# Side-chain chemistry of a minibinder for an SCO family protein

How does a small protein grip a surface that mixes exposed backbone, oily side chains and acidic groups? Every polar group it covers gives up water and needs a new partner. This site on an SCO family protein from Actinomycetes poses that problem for a 91-residue minibinder.

Target: MDEALPARIAHLPLVDQDGHPTDLAAFHGKALMISDTMTLCQETCPLDTANLVQTARDLDADGLGAKVEFLTVTIDLVRDTSAQLSAYRGLYRPAPSNWAALTGSASAVSALWKYLGVYIQKVAEGTPASVNWRTGQVLTYDLDHSDEVFFLDASGVERFLIEGMGHIAAGTTVPKTMASYLDAQGLANLRAPASDGWTVPQGLDVLSWLLQRPIPQAGTS

Starting binder: MPDFSLKFKARLKGEIYEVEVSITDDGVLVLLDDGSEYEMKYDEDREEFRFNDNYVRARREGDYEVLDIKLNGQRIEIQIYPDKLIIRYLD

A model of the two together, with the target as the first chain:
């Protein structure tokens, strides 16, 4: 595929964790690594975000951090407000400066996910219902969604897609604030040997291919 | 009966399709969720399965399998692991 994102997709109005308007076109000139997330998922999404954040940190350590913008875009528009996203970033201190957590209007974010092919479905909340870890409100529904990571080059062309959840590789350091956020299933996922899904070395493999640069922490996955 | 089958999503000419690739002793069959079907036969000179300008090649790359695919003018490399796929758009 040799075409950049359509202008209507690149200019969809989004909002970052600080309430600042933005869009995907604002990051032109940088490669993009885009992951779908929801802050109220305490079992898988925090691990995906931990992998993305560590990927960003490893890239910074190699002097390549300015070449990539890392984006977590919510699938949960009603509940993942800018304030919620800001608190979520607090689980990953210090947050990389090239990571933005994004939301937007229901129509804008839905158009983005439809274009990228991310499946999202409202489902019943489990029993007992969870609460919003920030506000204490009881949750009335959950969201089922596909797990993909999209990689766009500096011209906005889709170059890579990883289908699969992020898994923490053995020996990866996880911030204590993130680990204390996980529910029982999230803790089980963290403690299981990391042999499934994508890992930080694999994300770096993709970025190495995308940037045409060697990355020391990359694997051969 | 396919010896191997893989489903993945890919963008072809601007649209997302669910793609199924089945490899059998007789050839390769590619199905799109819009009903399109590509029955590919082995081309010895190119060492790949082909139907018109579309093709599939398979190879082993160390710890993973690779499908090198061209469909509707889009080249795709799929790296296949037990529990994940990495899909690369070429061109």
């Amino acid at each position: 595929m040799d075409e950049a994102l359509p202008a209507r997709i690149a200019h969809l109005p989004l909002v970052d964790q600080d309430g600042h308007p933005t869009d995907l076109a604002a990051f032109h000139g940088k490669a993009l690594m885009i992951s779908d997330t929801m802050t109220l998922c305490q079992e898988t999404c925090p691990l995906d975000t931990a992998n993305l954040v560590q990927t960003a940190r490893d890239l910074d350590a190699d002097g390549l951090g300015a070449k990539v913008e890392f984006l977590t875009v919510t699938i949960d528009l009603v509940r993942d407000t800018s304030a919620q996203l800001s608190a979520y970033r607090g689980l990953y201190r210090p947050a990389p400066s090239n990571w933005a957590a994004l939301t937007g209007s229901a129509s804008a974010v839905s158009a983005l996910w439809k274009y990228l092919g991310v499946y999202i479905q409202k489902v019943a909340e489990g029993t007992p219902a969870s609460v919003n870890w920030r506000t204490g409100q009881v949750l009335t529904y959950d969201l089922d969604h596909s797990d993909e990571v999209f990689f766009l080059d500096a011209s906005g062309v889709e170059r890579f897609l990883i289908e699969g959840m992020g898994h923490i590789a053995a020996g990866t350091t996880v911030p204590k604030t993130m680990a204390s956020y996980l529910d029982a299933q999230g803790l089980a996922n963290l403690r299981a040997p990391a042999s499934d899904g994508w890992t930080v070395p694999q994300g770096l493999d993709v970025l190495s291919w995308l940037l045409q640069r060697p990355i020391p922490q990359a694997g051969t996955s | 009966m396919p010896d191997f089958s893989l489903k993945f999503k890919a963008r072809l000419k601007g649209e997302i399709y669910e793609v199924e690739v089945s490899i059998t002793d007789d050839g390769v069959l590619v199905l799109l969720d819009d009903g399109s079907e590509y029955e590919m036969k082995y081309d010895e000179d190119r060492e790949e399965f082909r139907f018109n300008d579309n093709y599939v090649r398979a190879r082993r790359e160390g710890d993973y399998e690779v499908l090198d695919i061209k469909l509707n003018g889009q080249r795709i490399e799929i790296q296949i692991y037990p529990d994940k796929l990495i899909i690369r758009y070429l061109d």

All structures and binding effects here are computed predictions, not experimental measurements. Each step tries one substitution on the running best, which is initially the starting binder.

## Step 1: I16A

Q: What does I16A do to predicted binding?

A: Decline. On the binder's second strand, I16 rests against target L116 and G117. Alanine only grazes these and Y115, so it is probably too short to cover the patch. I16 stays.

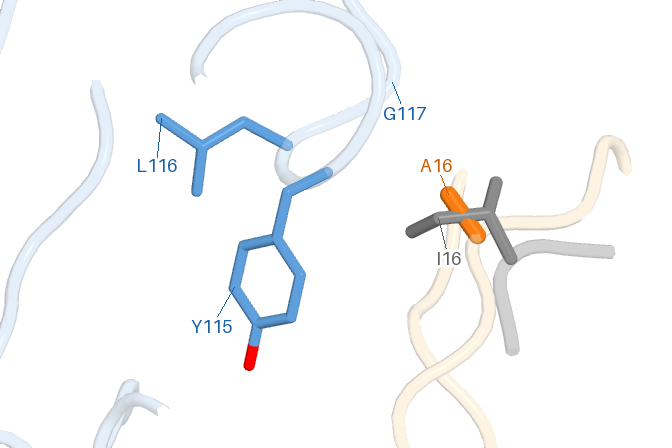
I16A beside target Y115, L116 and G117, with the old side chain gray, the new one orange and target residues blue. In every panel, a dashed line is a polar contact in that particular model; the discussion ignores those that don't recur across predictions.

## Step 2: R88K

Q: What's the verdict on R88K?

A: Neutral: predicted binding is about the same. Position 88 lies on the binder's ninth strand, which pairs with a target strand. Both long, positive side chains lean on target F160, and the running best keeps arginine.

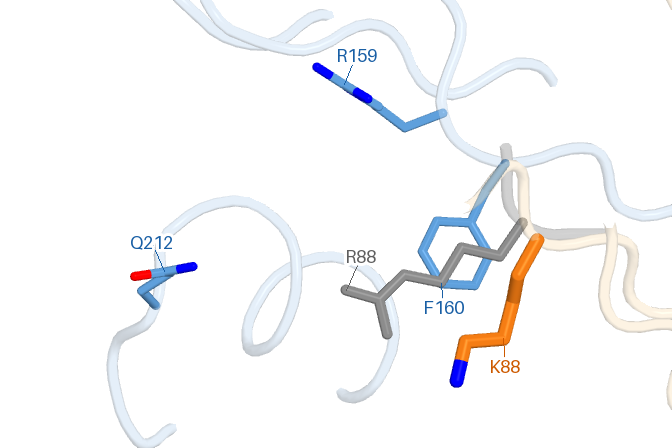
R88K with target R159, F160 and Q212.

## Step 3: I87K

Q: Is the I87K variant a tighter or looser binder than the running best?

A: Looser, as modelled. Binder I87, also on the ninth strand, makes a backbone hydrogen bond with target L161 and sits against L161 and E163. Lysine keeps the L161 interactions but loses E163, despite their opposite charges. Nonpolar bulk seems to fit better, and I87 stays.

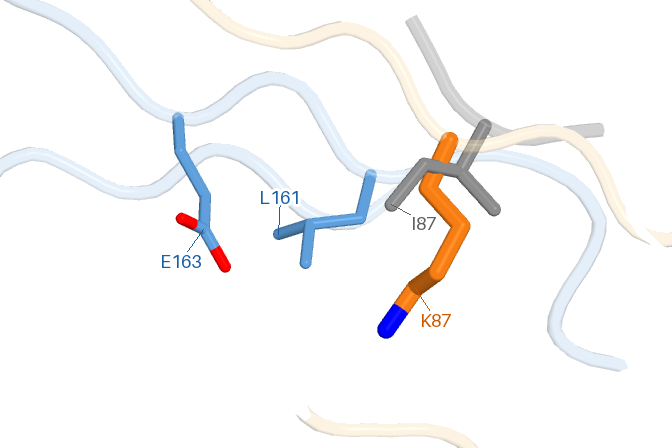
I87K with target L161 and E163.

## Step 4: I87A

Q: Does I87A leave the target more firmly bound?

A: No, far less firmly in the prediction. The variant has no reliable placement on the target, so its contacts cannot be read. Trimming the side chain presumably removes the cover over target L161 and E163. I87 is retained.

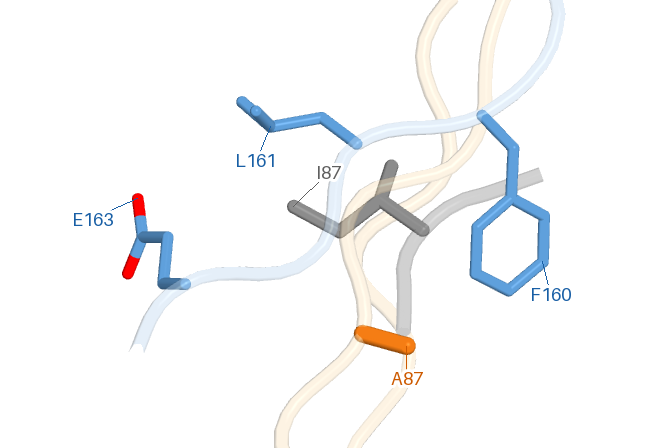
I87A with target F160, L161 and E163.

## Step 5: K9E

Q: If we make K9E, do we lose affinity?

A: Yes, predicted affinity falls. On the binder's first strand, K9 hydrogen-bonds to the backbone of target G117 and, through its own backbone, to target E163. Glutamate loses both bonds and brings negative charge near target E148, which probably repels it. K9 stays.

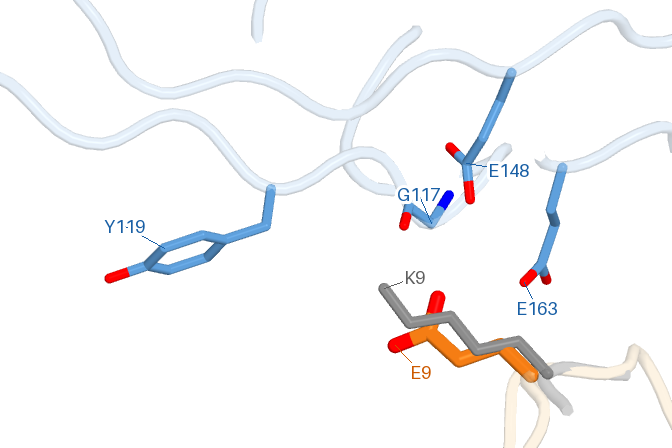
K9E with target G117, Y119, E148 and E163.

## Step 6: Y89Q

Q: Does Y89Q give better affinity than the running best has?

A: No, far poorer computed affinity. On the ninth strand, binder Y89 pairs its backbone with target R159 and lies against E158 and R159. Glutamine yields no dependable bound arrangement, suggesting that the broad aromatic ring steadies this end of the strand. Y89 remains.

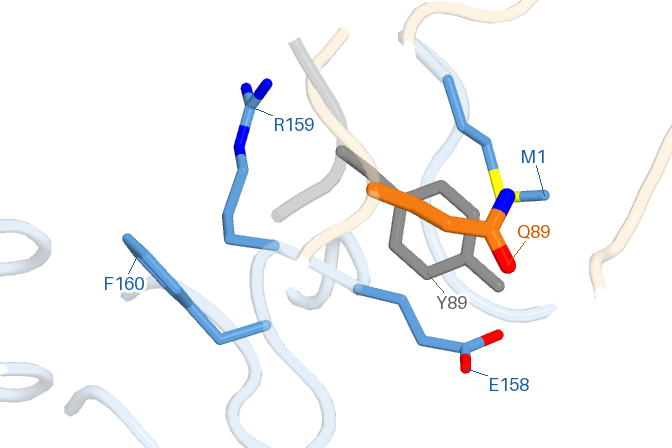
Y89Q laid onto the earlier design's pose, with target M1, E158, R159 and F160.

## Step 7: D3E

Q: Which word describes the predicted binding consequence of D3E?

A: Improvement. Neither aspartate nor the longer glutamate at this first-strand position makes lasting contact with the target, so the contacts do not explain the gain. D3E joins the running best.

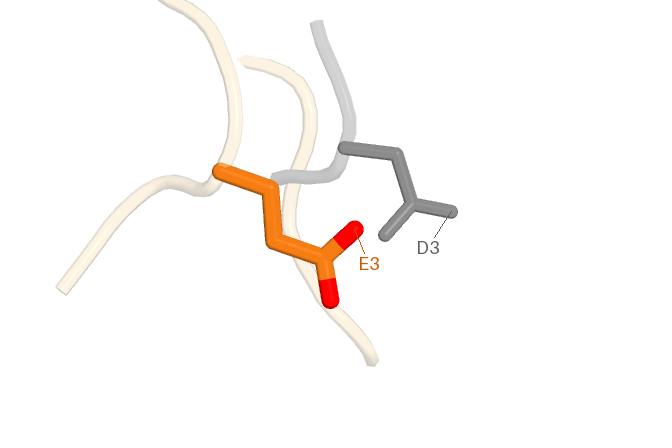
D3E, with no target residue close enough to draw.

## Step 8: R88Q

Q: What's the verdict on R88Q?

A: Favourable: predicted binding improves. In the running best, R88 touches target F160 and W209, whereas glutamine touches only F160. Elsewhere, binder I86 gains contact with target Q202, and binder D91 forms a salt bridge with target R159, though it also approaches the like-charged target D2.

Since lysine brings no gain, removing the positive charge may be what helps the strand settle. R88Q is carried forward.

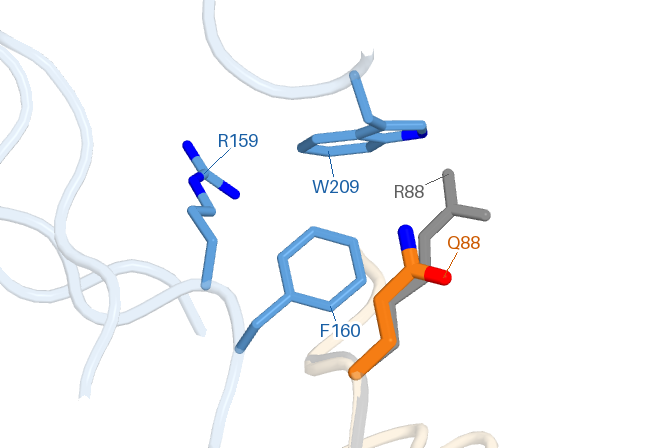
R88Q with target R159, F160 and W209.

## Step 9: L85I

Q: Relative to the running best, does L85I bind tighter or looser?

A: Looser, by prediction. At this ninth-strand position, both isomers pair their backbone with target E163 and rest against it. However, binder K9 loses the salt bridge it now has with target E148, while binder I86 and I87 lose contact with target Q202 and E163, respectively. Branching closer to the backbone may shift the neighbours. L85 stays.

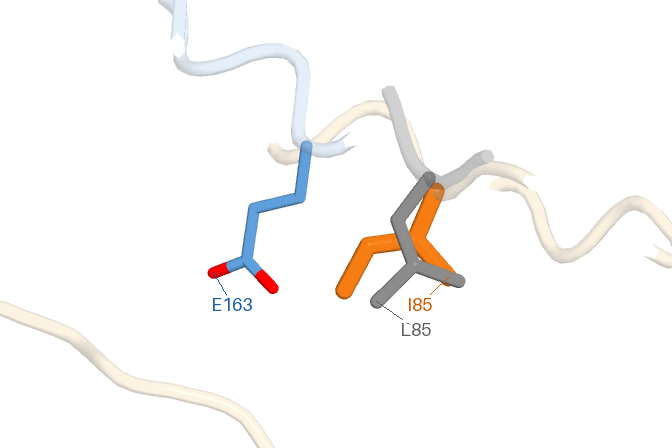
L85I with target E163.

## Step 10: I87T

Q: Is the target held more firmly with I87T?

A: No, less firmly, as modelled. Threonine keeps the backbone bond to target L161 but gives up isoleucine's packing against L161 and E163. Binder I16, Q74 and I86 also lose their respective contacts with target L116, M1 and Q202. Threonine branches as isoleucine does, so its smaller size and polarity are the likely drawbacks. I87 stays.

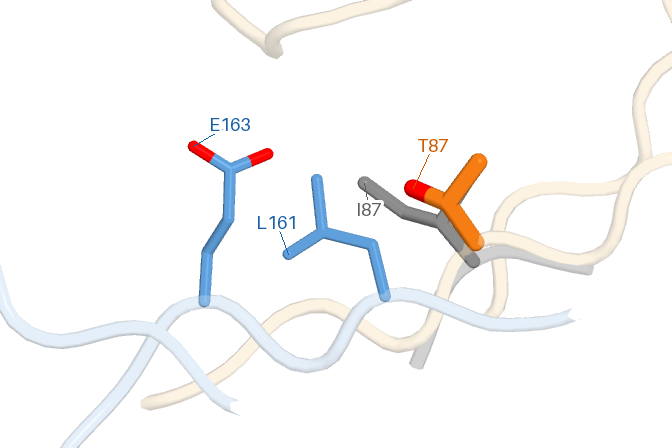
I87T with target L161 and E163.

## Step 11: R11Y

Q: Does making R11Y cost affinity?

A: Yes, predicted affinity falls steeply. On the first strand, binder R11 lies against target Y115, hydrogen-bonds to its backbone and forms a salt bridge with target E158. Tyrosine keeps the hydrogen bond and touches target M1, Y115 and E158, but cannot supply the charge pair.

Binder I16 also parts from target L116, and binder I86 from target Q202. Lost charge and a rigid ring may both contribute. R11 remains.

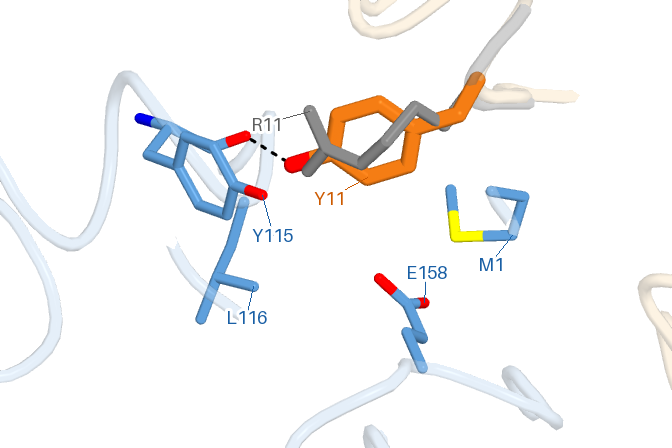
R11Y with target M1, Y115, L116 and E158.

## Step 12: K9Y

Q: Does K9Y give this binder better affinity?

A: No, poorer affinity is predicted. Lysine's hydrogen bonds to target G117 and E163 disappear, along with its salt bridge to E148, and tyrosine merely brushes target L161 and E163. Together with K9E, this suggests that the acidic surroundings suit a flexible, positive side chain. K9 stays.

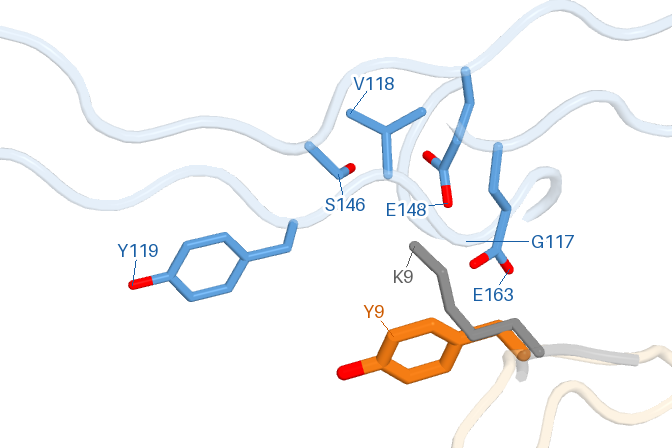
K9Y with target G117, Y119, E148 and E163.

## Step 13: P82S

Q: What effect does P82S have on predicted binding?

A: None, or nearly so. In the binder loop before the ninth strand, proline rests on target S195. Serine instead hydrogen-bonds to target D196, while binder Q74 loses its bond to the backbone of target M1. These changes may roughly cancel, and P82 is kept.

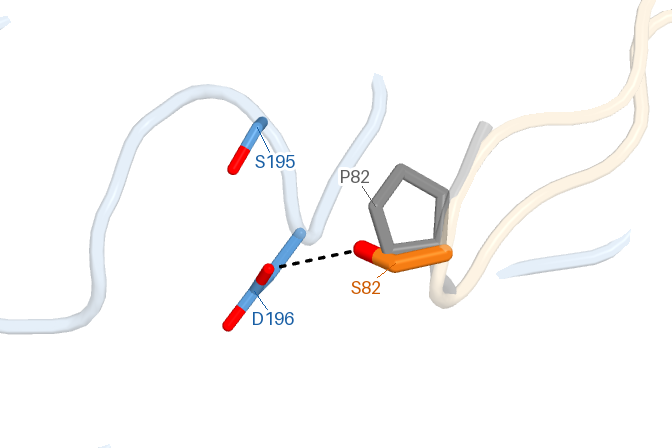
P82S with target S195 and D196.

## Step 14: R11Q

Q: What's the verdict on R11Q?

A: Unfavourable, with weaker predicted binding. Glutamine still bonds to the backbone of target Y115, but loses the packing there and the salt bridge to target E158. The bond from binder Q74 to target M1 also goes. Both neutral replacements keep the Y115 hydrogen bond yet fare worse, which suggests that arginine's charge matters. R11 stays.

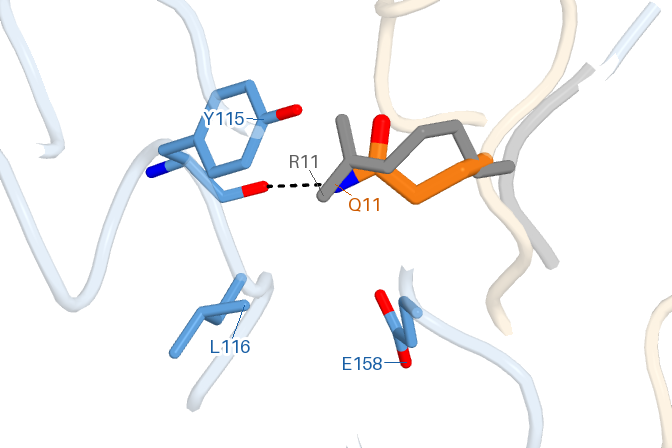
R11Q with target Y115, L116 and E158.

## Step 15: Q88P

Q: Is the Q88P variant tighter or looser than the running best?

A: Far looser, as computed. Glutamine lies against target F160, whereas the proline variant finds no convincing bound position. Proline lacks a backbone NH and restricts the chain's shape, so it probably distorts the pairing strand. Q88 remains.

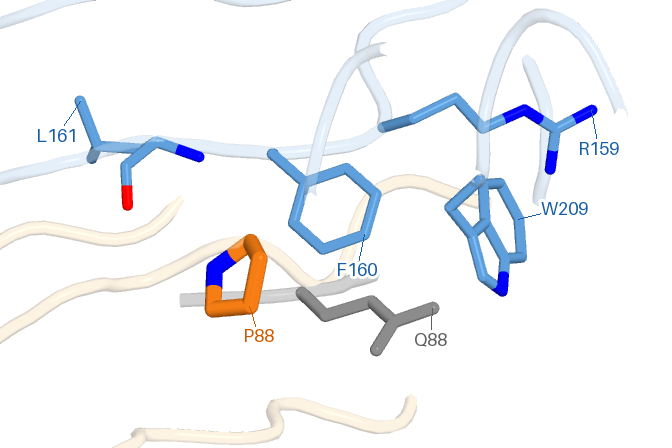
Q88P laid onto the earlier design's pose, with target R159, F160, L161 and W209.

## Step 16: K84G

Q: Does K84G leave the target bound more firmly than the running best does?

A: Yes, more firmly in the prediction. At the start of the ninth strand, binder K84 touches target G197 and W198 and hydrogen-bonds to Q202 and the G197 backbone. Glycine only skims target E163, G164 and D196.

However, binder Y81 now touches and hydrogen-bonds to target Q202, and binder P82 meets target D196, although binder Y89 loses contact with target E158. Removing the long side chain plausibly lets its neighbours move in. K84G is carried forward.

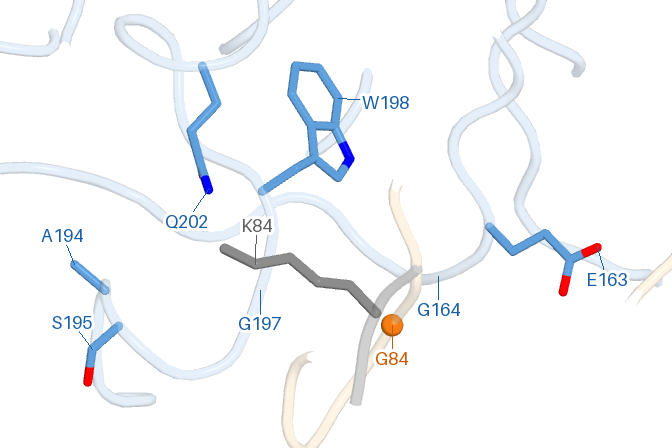
K84G with target E163, G164, G197, W198 and Q202.

## The resulting design

The overall best combines D3E, R88Q and K84G, and is predicted to bind far better than the starting binder.

Final binder: MPEFSLKFKARLKGEIYEVEVSITDDGVLVLLDDGSEYEMKYDEDREEFRFNDNYVRARREGDYEVLDIKLNGQRIEIQIYPDGLIIQYLD

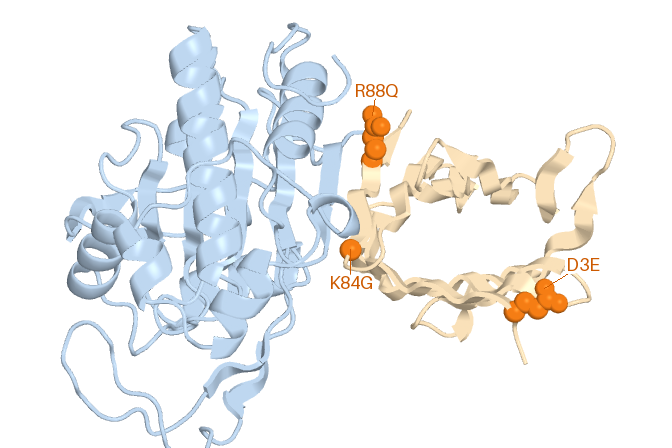
The whole final complex, with the target pale blue, the binder pale orange and side chains that differ from the start as orange spheres.

## What this target wants from a binder

The predictions favour an intact pairing strand, with binder L85, I87 and Y89 bonding to the backbones of target E163, L161 and R159. They prefer leucine to isoleucine at 85, a bulky nonpolar side chain at 87 and an aromatic ring at 89. Neutral glutamine suits binder position 88, against target F160.

Beside the strand, they favour positive binder residues at 9 and 11, near target E148 and E158, and enough nonpolar reach at 16 to meet target L116 and G117. Glycine at binder position 84 appears to make room for Y81 and P82. Position 82 tolerates serine, and glutamate helps at 3 for reasons the contacts do not reveal.

The predictions argue against shrinking binder I16 or I87, putting polar side chains at 87, removing the positive charge at 9 or 11, trading Y89 for glutamine, or placing proline at 88.